Researcher: A methionine on one of the target's helices lies among several binder side chains, with a lysine one turn away. The target is an HNH domain-containing protein from Deinococcus, possibly just one domain of it, and the binder is a nanobody, numbered sequentially.

Target: MPRADNAIANQTTKAVIPKVVRMTVIQRDLQRCVHCASASSLEFDYLVPPTKGGAAVLGNLQLLCASCMRLKHQGR

Starting nanobody: QVQLVETGGGLVQAGGSLRLSCAASGNISSIDIMGWFRQAPGKQRELVAAISSDGLTIYADSVKGRFTISRDNTKGSVYLQMNSLKPEDTAVYYCAATTPRGDLIDIEYWGRGTQVTVSS

A model of the two together, with the target as the first chain:
Amino acid sequence: MPRADNAIANQTTKAVIPKVVRMTVIQRDLQRCVHCASASSLEFDYLVPPTKGGAAVLGNLQLLCASCMRLKHQGR
Amino acid sequence: QVQLVETGGGLVQAGGSLRLSCAASGNISSIDIMGWFRQAPGKQRELVAAISSDGLTIYADSVKGRFTISRDNTKGSVYLQMNSLKPEDTAVYYCAATTPRGDLIDIEYWGRGTQVTVSS
């Protein structure tokens, strides 16, 4: 079954995060980047990426600013 | 395309109550999440409470049990009942709203704010 499963595994940029999860993560992380505490340019970050099976759930998500997101992807 | 107007702020003694109201106008059918942020002098703006069109609510830990957010989807209004007020609740309170494309970290519409002052 290579089609749908492979297509889903290759769509790394289009994960849908349920509203309740987004709202809860935002409140938990105090509307700030968990790495540098910036309140600007925040994004949802997956600890385990969707392409590796990571789910859009509270325990697998955090807020990072764009700068910290870039550093994470560069120097993992 | 959406305007938000806050009312209900003022001066109150510690332990007192206030009820804030926010009326949305314009294309209100597009609004998904509404909420309240506050900013005290010298501090960063912080989320106080939010409510989605389908009734999901969240609260800052500092206000849980004291504040209640509610919403009238027909009127496009959101309310914040603030009980057991403390001097540290003193701030300008801003109404905020987003469409489904936005989020609480990417607020699309802001009100002008209403001052709440809690005297000891």

Modeller: Those are the target's Met23 and Lys19. Every structure and outcome here reflects a computed view of the interface, with no laboratory measurement behind it.

Researcher: The binder's Asp32, in CDR1, lies against Lys19 and forms a salt bridge with it. Should I expect Asp32Ser to leave binding intact, or change it?

Modeller: Change it, much for the worse, in the prediction. No reliable pose emerges. Serine is short and neutral, so losing the charge pair is the likely cause.

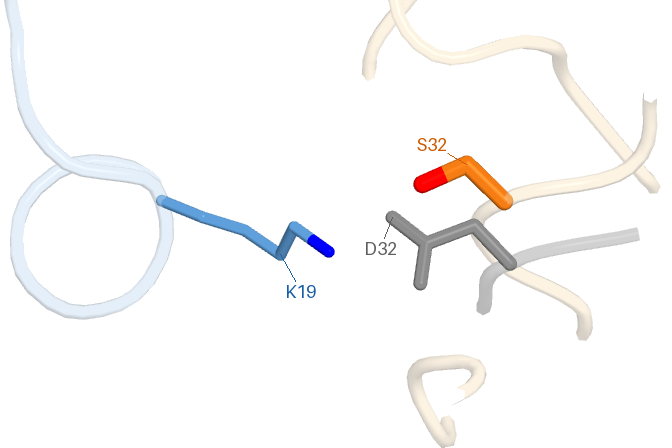
Asp32Ser beside the target's Lys19, with the old side chain gray, the new one orange and target residues blue. Only one of the repeated predictions is pictured each time, with dashes for its possible hydrogen bonds; a bond that most other predictions lack is treated as absent in the text.

Researcher: In CDR3, Leu104 rests on the target's Met23 and Ile26. What does Leu104Val do to the strength of the complex?

Modeller: It is predicted to weaken it greatly, leaving the placement uncertain. Valine is still hydrophobic, but shorter and branched near the backbone, so it probably cannot fill the same space.

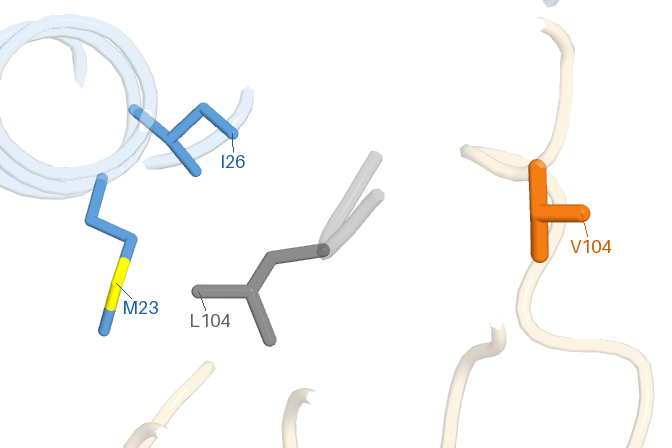
Leu104Val, overlaid on the earlier pose, with target Met23 and Ile26.

Researcher: Asp54, in CDR2, also pairs with the target's Lys19. Does Asp54Asn make a better or a worse binder?

Modeller: A worse predicted binder. Asparagine holds no steady contact. Elsewhere, binder Phe37 meets target Gln31, and binder Gln44 trades its hydrogen bond to target Arg32 for bonds to the backbone of Ala37 and Ala39. Since asparagine keeps aspartate's shape, the charge seems to be what matters.

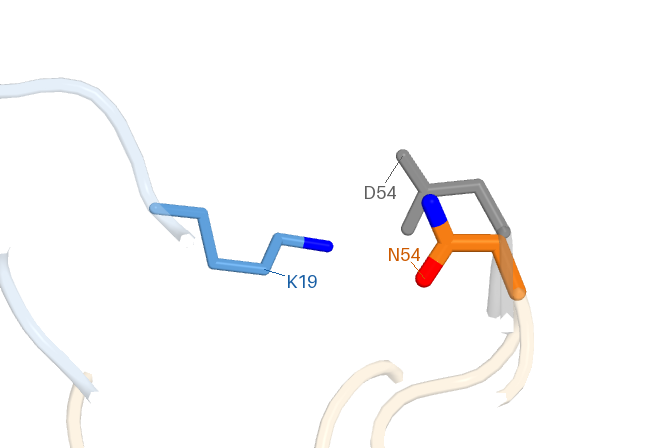
Asp54Asn near target Lys19.

Researcher: Ser52 sits against the target's Lys19, while Asp103 bridges to its Arg22 and touches Phe44. Would Ser52Trp/Asp103Gln alter binding?

Modeller: Yes, the prediction is far worse, with no dependable pose. Tryptophan may crowd the lysine and glutamine cannot form a salt bridge, but their effects cannot be separated.

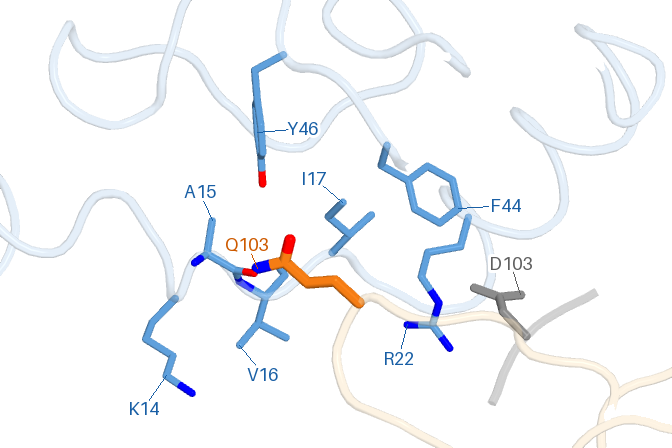
Asp103Gln, overlaid on the earlier pose, with target residues including Arg22 and Phe44.

Researcher: Ile58 contacts the target's Met23 and Gln27, and Ile105 nestles among its Ile26, Leu42, Phe44 and Leu63. How does Ile58Asp/Ile105Phe affect the complex?

Modeller: It weakens it sharply in the model, which settles on no clear arrangement. A charge beside methionine or a bulky ring in that hydrophobic cluster could each be responsible.

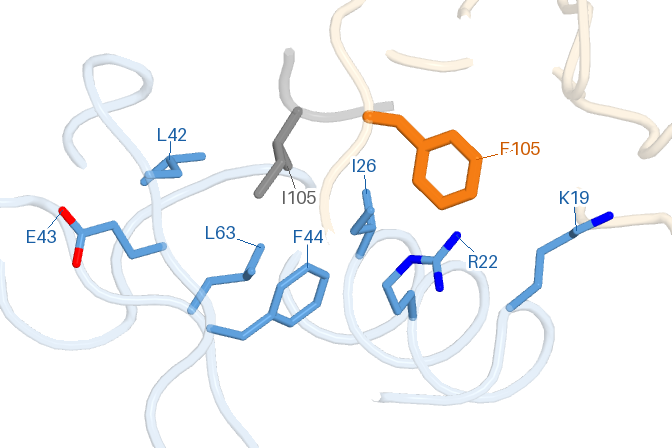
Ile105Phe, overlaid on the earlier pose, with target residues including Ile26, Leu42, Phe44 and Leu63.

Researcher: In CDR2, Leu56 leans on the target's Val20, and Thr57 has no steady contact. Is Leu56Thr/Thr57Ile a better or a worse binder?

Modeller: A better one, as predicted, and it becomes the running best. Thr56 touches both Val20 and Met23, Ile57 stays off the target, and binder Pro100 gains a backbone hydrogen bond to target Lys14. The smaller threonine may let the loop sit closer, though isoleucine could contribute by shaping it.

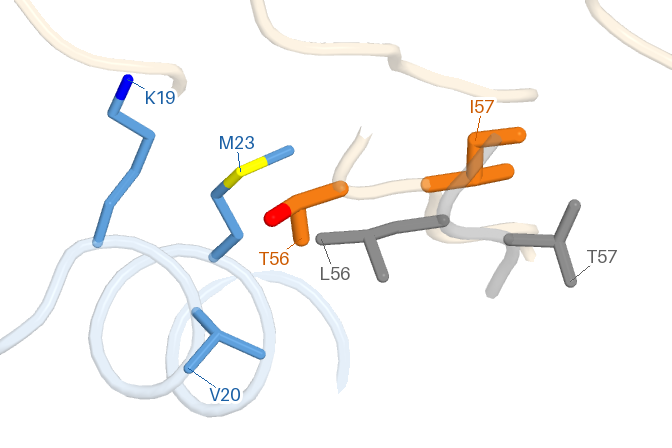
Leu56Thr/Thr57Ile with target Lys19, Val20 and Met23.

Researcher: In that design, Ile58 touches the target's Met23. Should I expect Ile58Val to change binding?

Modeller: Yes, for the better by the prediction, so the running best now carries all three mutations. Val58 meets Met23 and Gln27, and binder Asp103 gains contact with target Ile26, although binder Asp61 loses a hydrogen bond to Gln27. Trimming one carbon perhaps gives a snugger fit while staying hydrophobic.

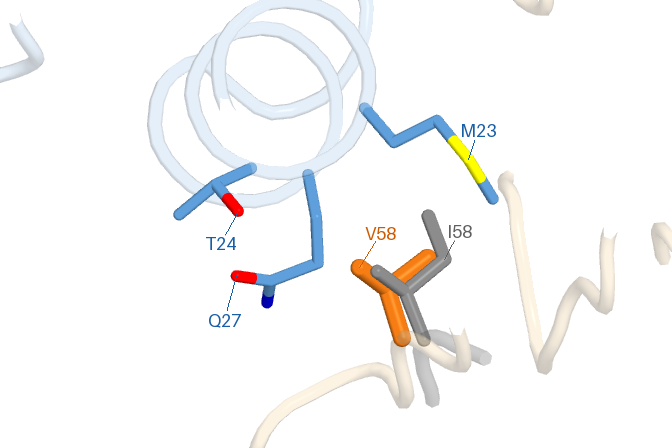
Ile58Val with target Met23, Thr24 and Gln27.

Researcher: Val58 now covers Met23 and Gln27, and Ile105 still occupies the target's hydrophobic cluster. What does Val58Gly/Ile105Leu do to the complex?

Modeller: It greatly weakens predicted binding, and no pose is trustworthy. Glycine removes a packing side chain and leucine moves a branch within the cluster. Either might be the problem.

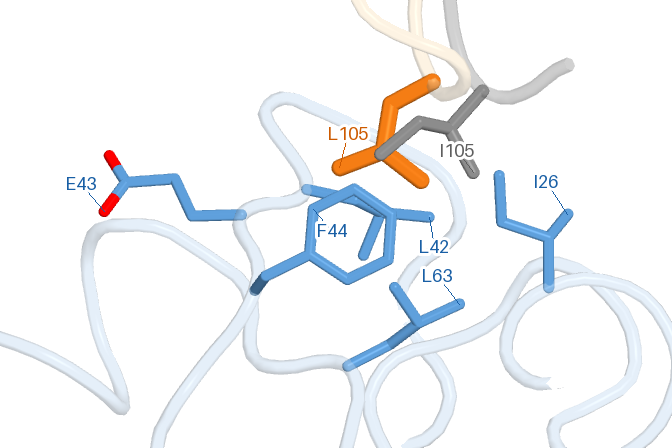
Ile105Leu, overlaid on the earlier pose, with target residues including Ile26, Leu42, Phe44 and Leu63.

Researcher: Back to Leu104, against the target's Met23 and Ile26. Does Leu104Tyr give a better or a worse binder?

Modeller: A far worse one in the model, with its position unresolved. Tyrosine is larger and valine was smaller, which suggests this spot suits leucine's particular shape.

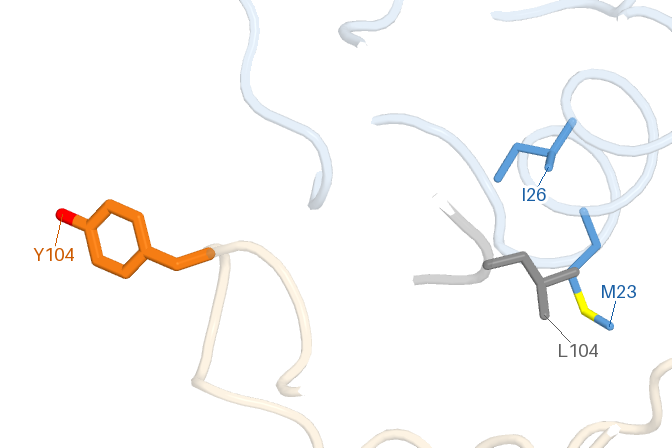
Leu104Tyr, overlaid on the earlier pose, with target Met23 and Ile26.

Researcher: Ser53, in CDR2, only grazes the target's Lys19. Will Ser53Thr leave binding intact?

Modeller: It leaves predicted binding about the same, and the running best keeps serine. Threonine also just brushes Lys19, while binder Ile105 loses contact with target Phe44. The extra methyl group apparently has little to do at this edge.

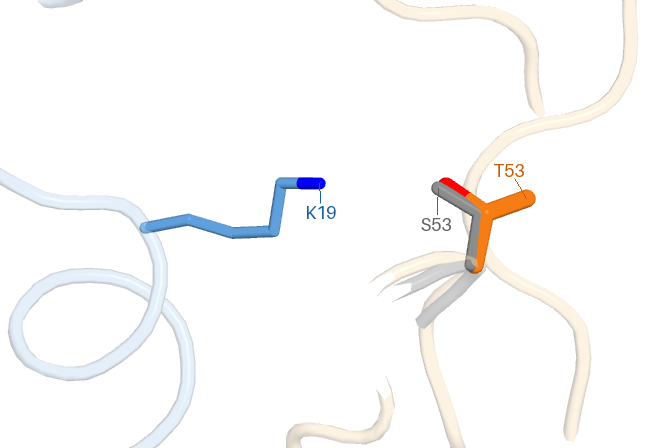
Ser53Thr near target Lys19.

Researcher: Gly102, in CDR3, makes slight contact with the target's Lys14. What does Gly102Asn do to the strength of the complex?

Modeller: It is expected to weaken it greatly. Asn102 makes a backbone hydrogen bond to Lys14, so the contacts don't explain the loss. Glycine allows backbone angles that other residues find costly, and the loop may need that freedom.

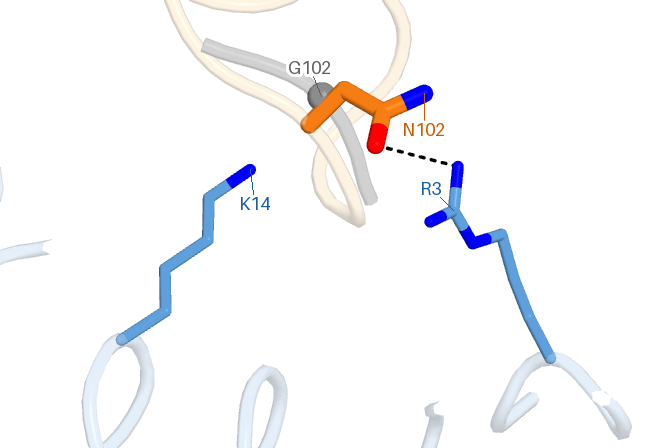
Gly102Asn with target Arg3 and Lys14, the earlier binder overlaid on the new pose.

Researcher: Ile33, in CDR1, presses on the target's Met23, and Thr56 on Val20 and Met23. Is Ile33Val/Thr56Leu better or worse?

Modeller: Worse, by the prediction. Val33 hardly reaches Met23, Leu56 touches Lys19 and Val20 but not Met23, and binder Ser52 loses both Lys19 and Met23. Thinner packing around the methionine is a plausible cause, though neither mutation is isolated.

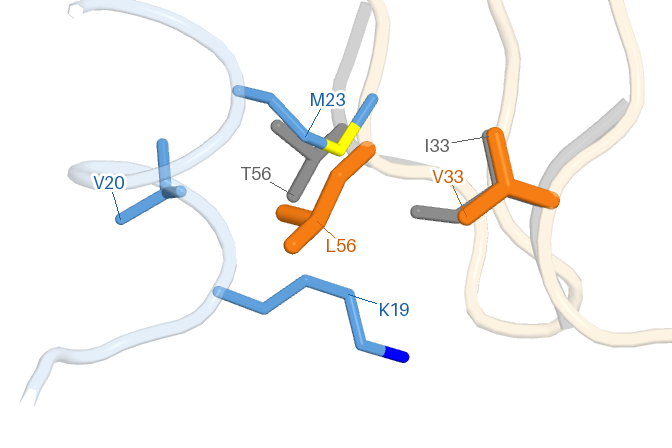
Ile33Val/Thr56Leu with target Lys19, Val20 and Met23.

Researcher: Ile105 sits among the target's Ile26, Leu42, Phe44 and Leu63. Should I expect Ile105Gly to change binding?

Modeller: Yes, far for the worse, and the model finds no convincing pose. This variant does isolate position 105. Without a side chain there, the hydrophobic cluster is presumably left uncovered.

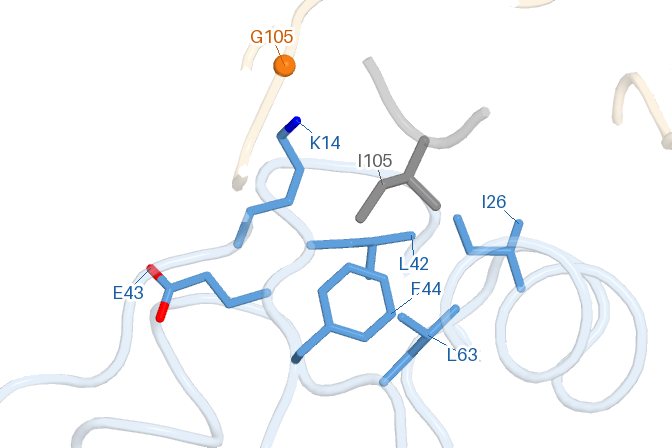
Ile105Gly, overlaid on the earlier pose, with target residues including Ile26, Leu42, Phe44 and Leu63.

Researcher: What does Leu104Thr do, given that the leucine lies on the target's Met23 and Ile26?

Modeller: It severely weakens the computed complex, again without a reliable pose. Threonine is roughly valine's shape with a polar hydroxyl, so it probably offers neither leucine's reach nor its oily surface.

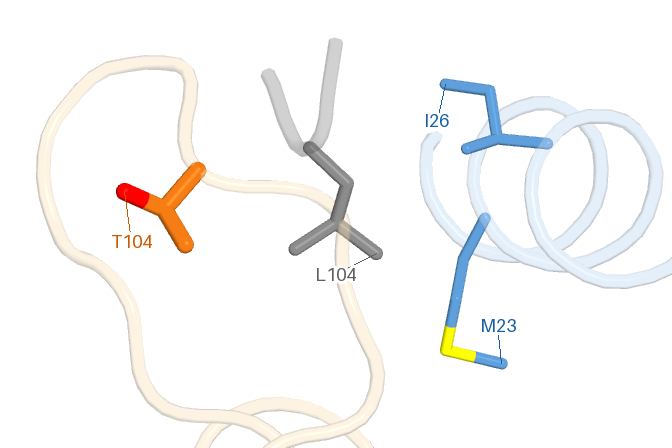
Leu104Thr with target Met23 and Ile26.

Researcher: Gly102 skims the target's Lys14, and Ile105 fills the cluster around Ile26. Does Gly102Asp/Ile105Met make a better or a worse binder?

Modeller: A much worse predicted binder, in a different pose. Asp102 grazes target Arg22. Met105 touches Ile26 and Gln31 and makes backbone hydrogen bonds with Gln27 and Gln31, leaving Leu42, Phe44 and Leu63 behind. Losing either the glycine or the isoleucine's fit could drive the shift.

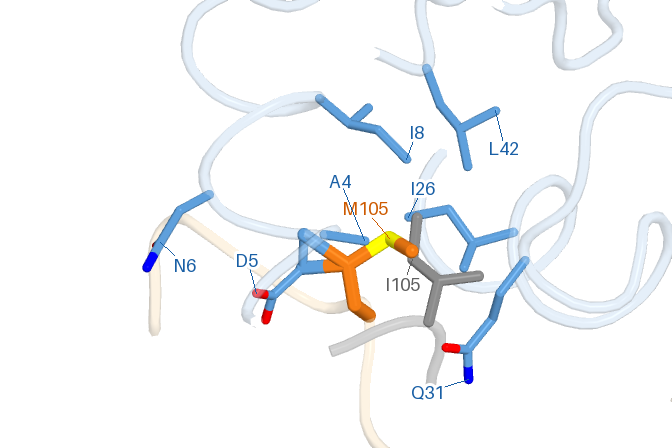
Ile105Met with target residues including Ile26, Gln31 and Leu42.

Researcher: Arg101 and Gly102 both lightly touch the target's Lys14. Would Arg101Leu/Gly102Asn leave binding intact?

Modeller: No, it is predicted to be far worse. Leu101 has no steady contact, and Asn102 only brushes Lys14. Gly102Asn did similar harm alone, so this says little about Arg101.

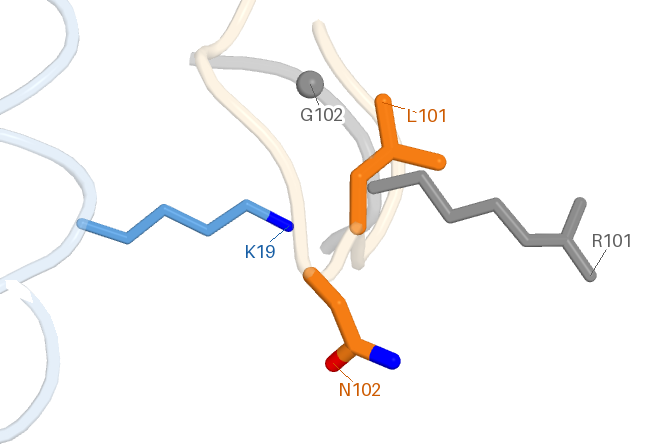
Arg101Leu/Gly102Asn with target Lys19, the earlier binder overlaid on the new pose.

Researcher: Which design comes out best overall?

Modeller: The one carrying Leu56Thr/Thr57Ile/Ile58Val. It is predicted to bind far better than the start, with a confidently modelled interface.

Final nanobody: QVQLVETGGGLVQAGGSLRLSCAASGNISSIDIMGWFRQAPGKQRELVAAISSDGTIVYADSVKGRFTISRDNTKGSVYLQMNSLKPEDTAVYYCAATTPRGDLIDIEYWGRGTQVTVSS

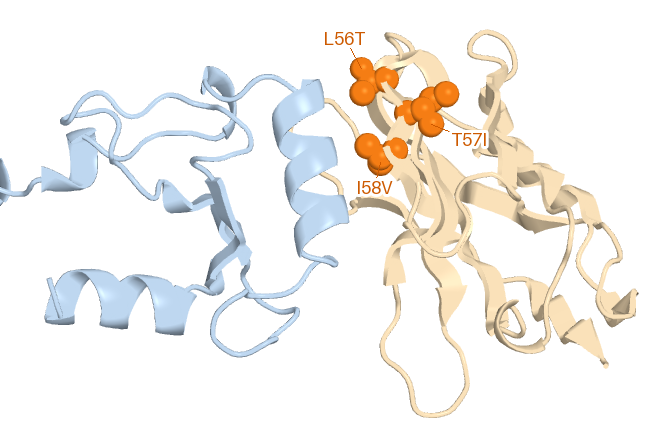
The final complex, with the target pale blue, the binder pale orange and the mutated side chains as orange spheres.

Researcher: So what does this target want from a binder?

Modeller: The predictions favor negative charges at binder positions 32 and 54, both facing target Lys19. They favor leucine at 104 against Met23 and Ile26, and isoleucine at 105 among Ile26, Leu42, Phe44 and Leu63, with glycine at 102. Around Met23, they favor compact side chains: valine at 58, and threonine at 56 together with Ile57, while Ile33 and Ser52 stay in place.

The best model also keeps binder Asp103 paired with target Arg22, and hydrogen bonds from binder Gln44, Leu47 and Tyr59 to target Arg32, Gln31 and Gln27 respectively, though none of these is tested alone. The mutations to avoid, on these predictions, are those that neutralize the aspartates at Lys19, resize Leu104, strip the side chain from 105 or add one at 102.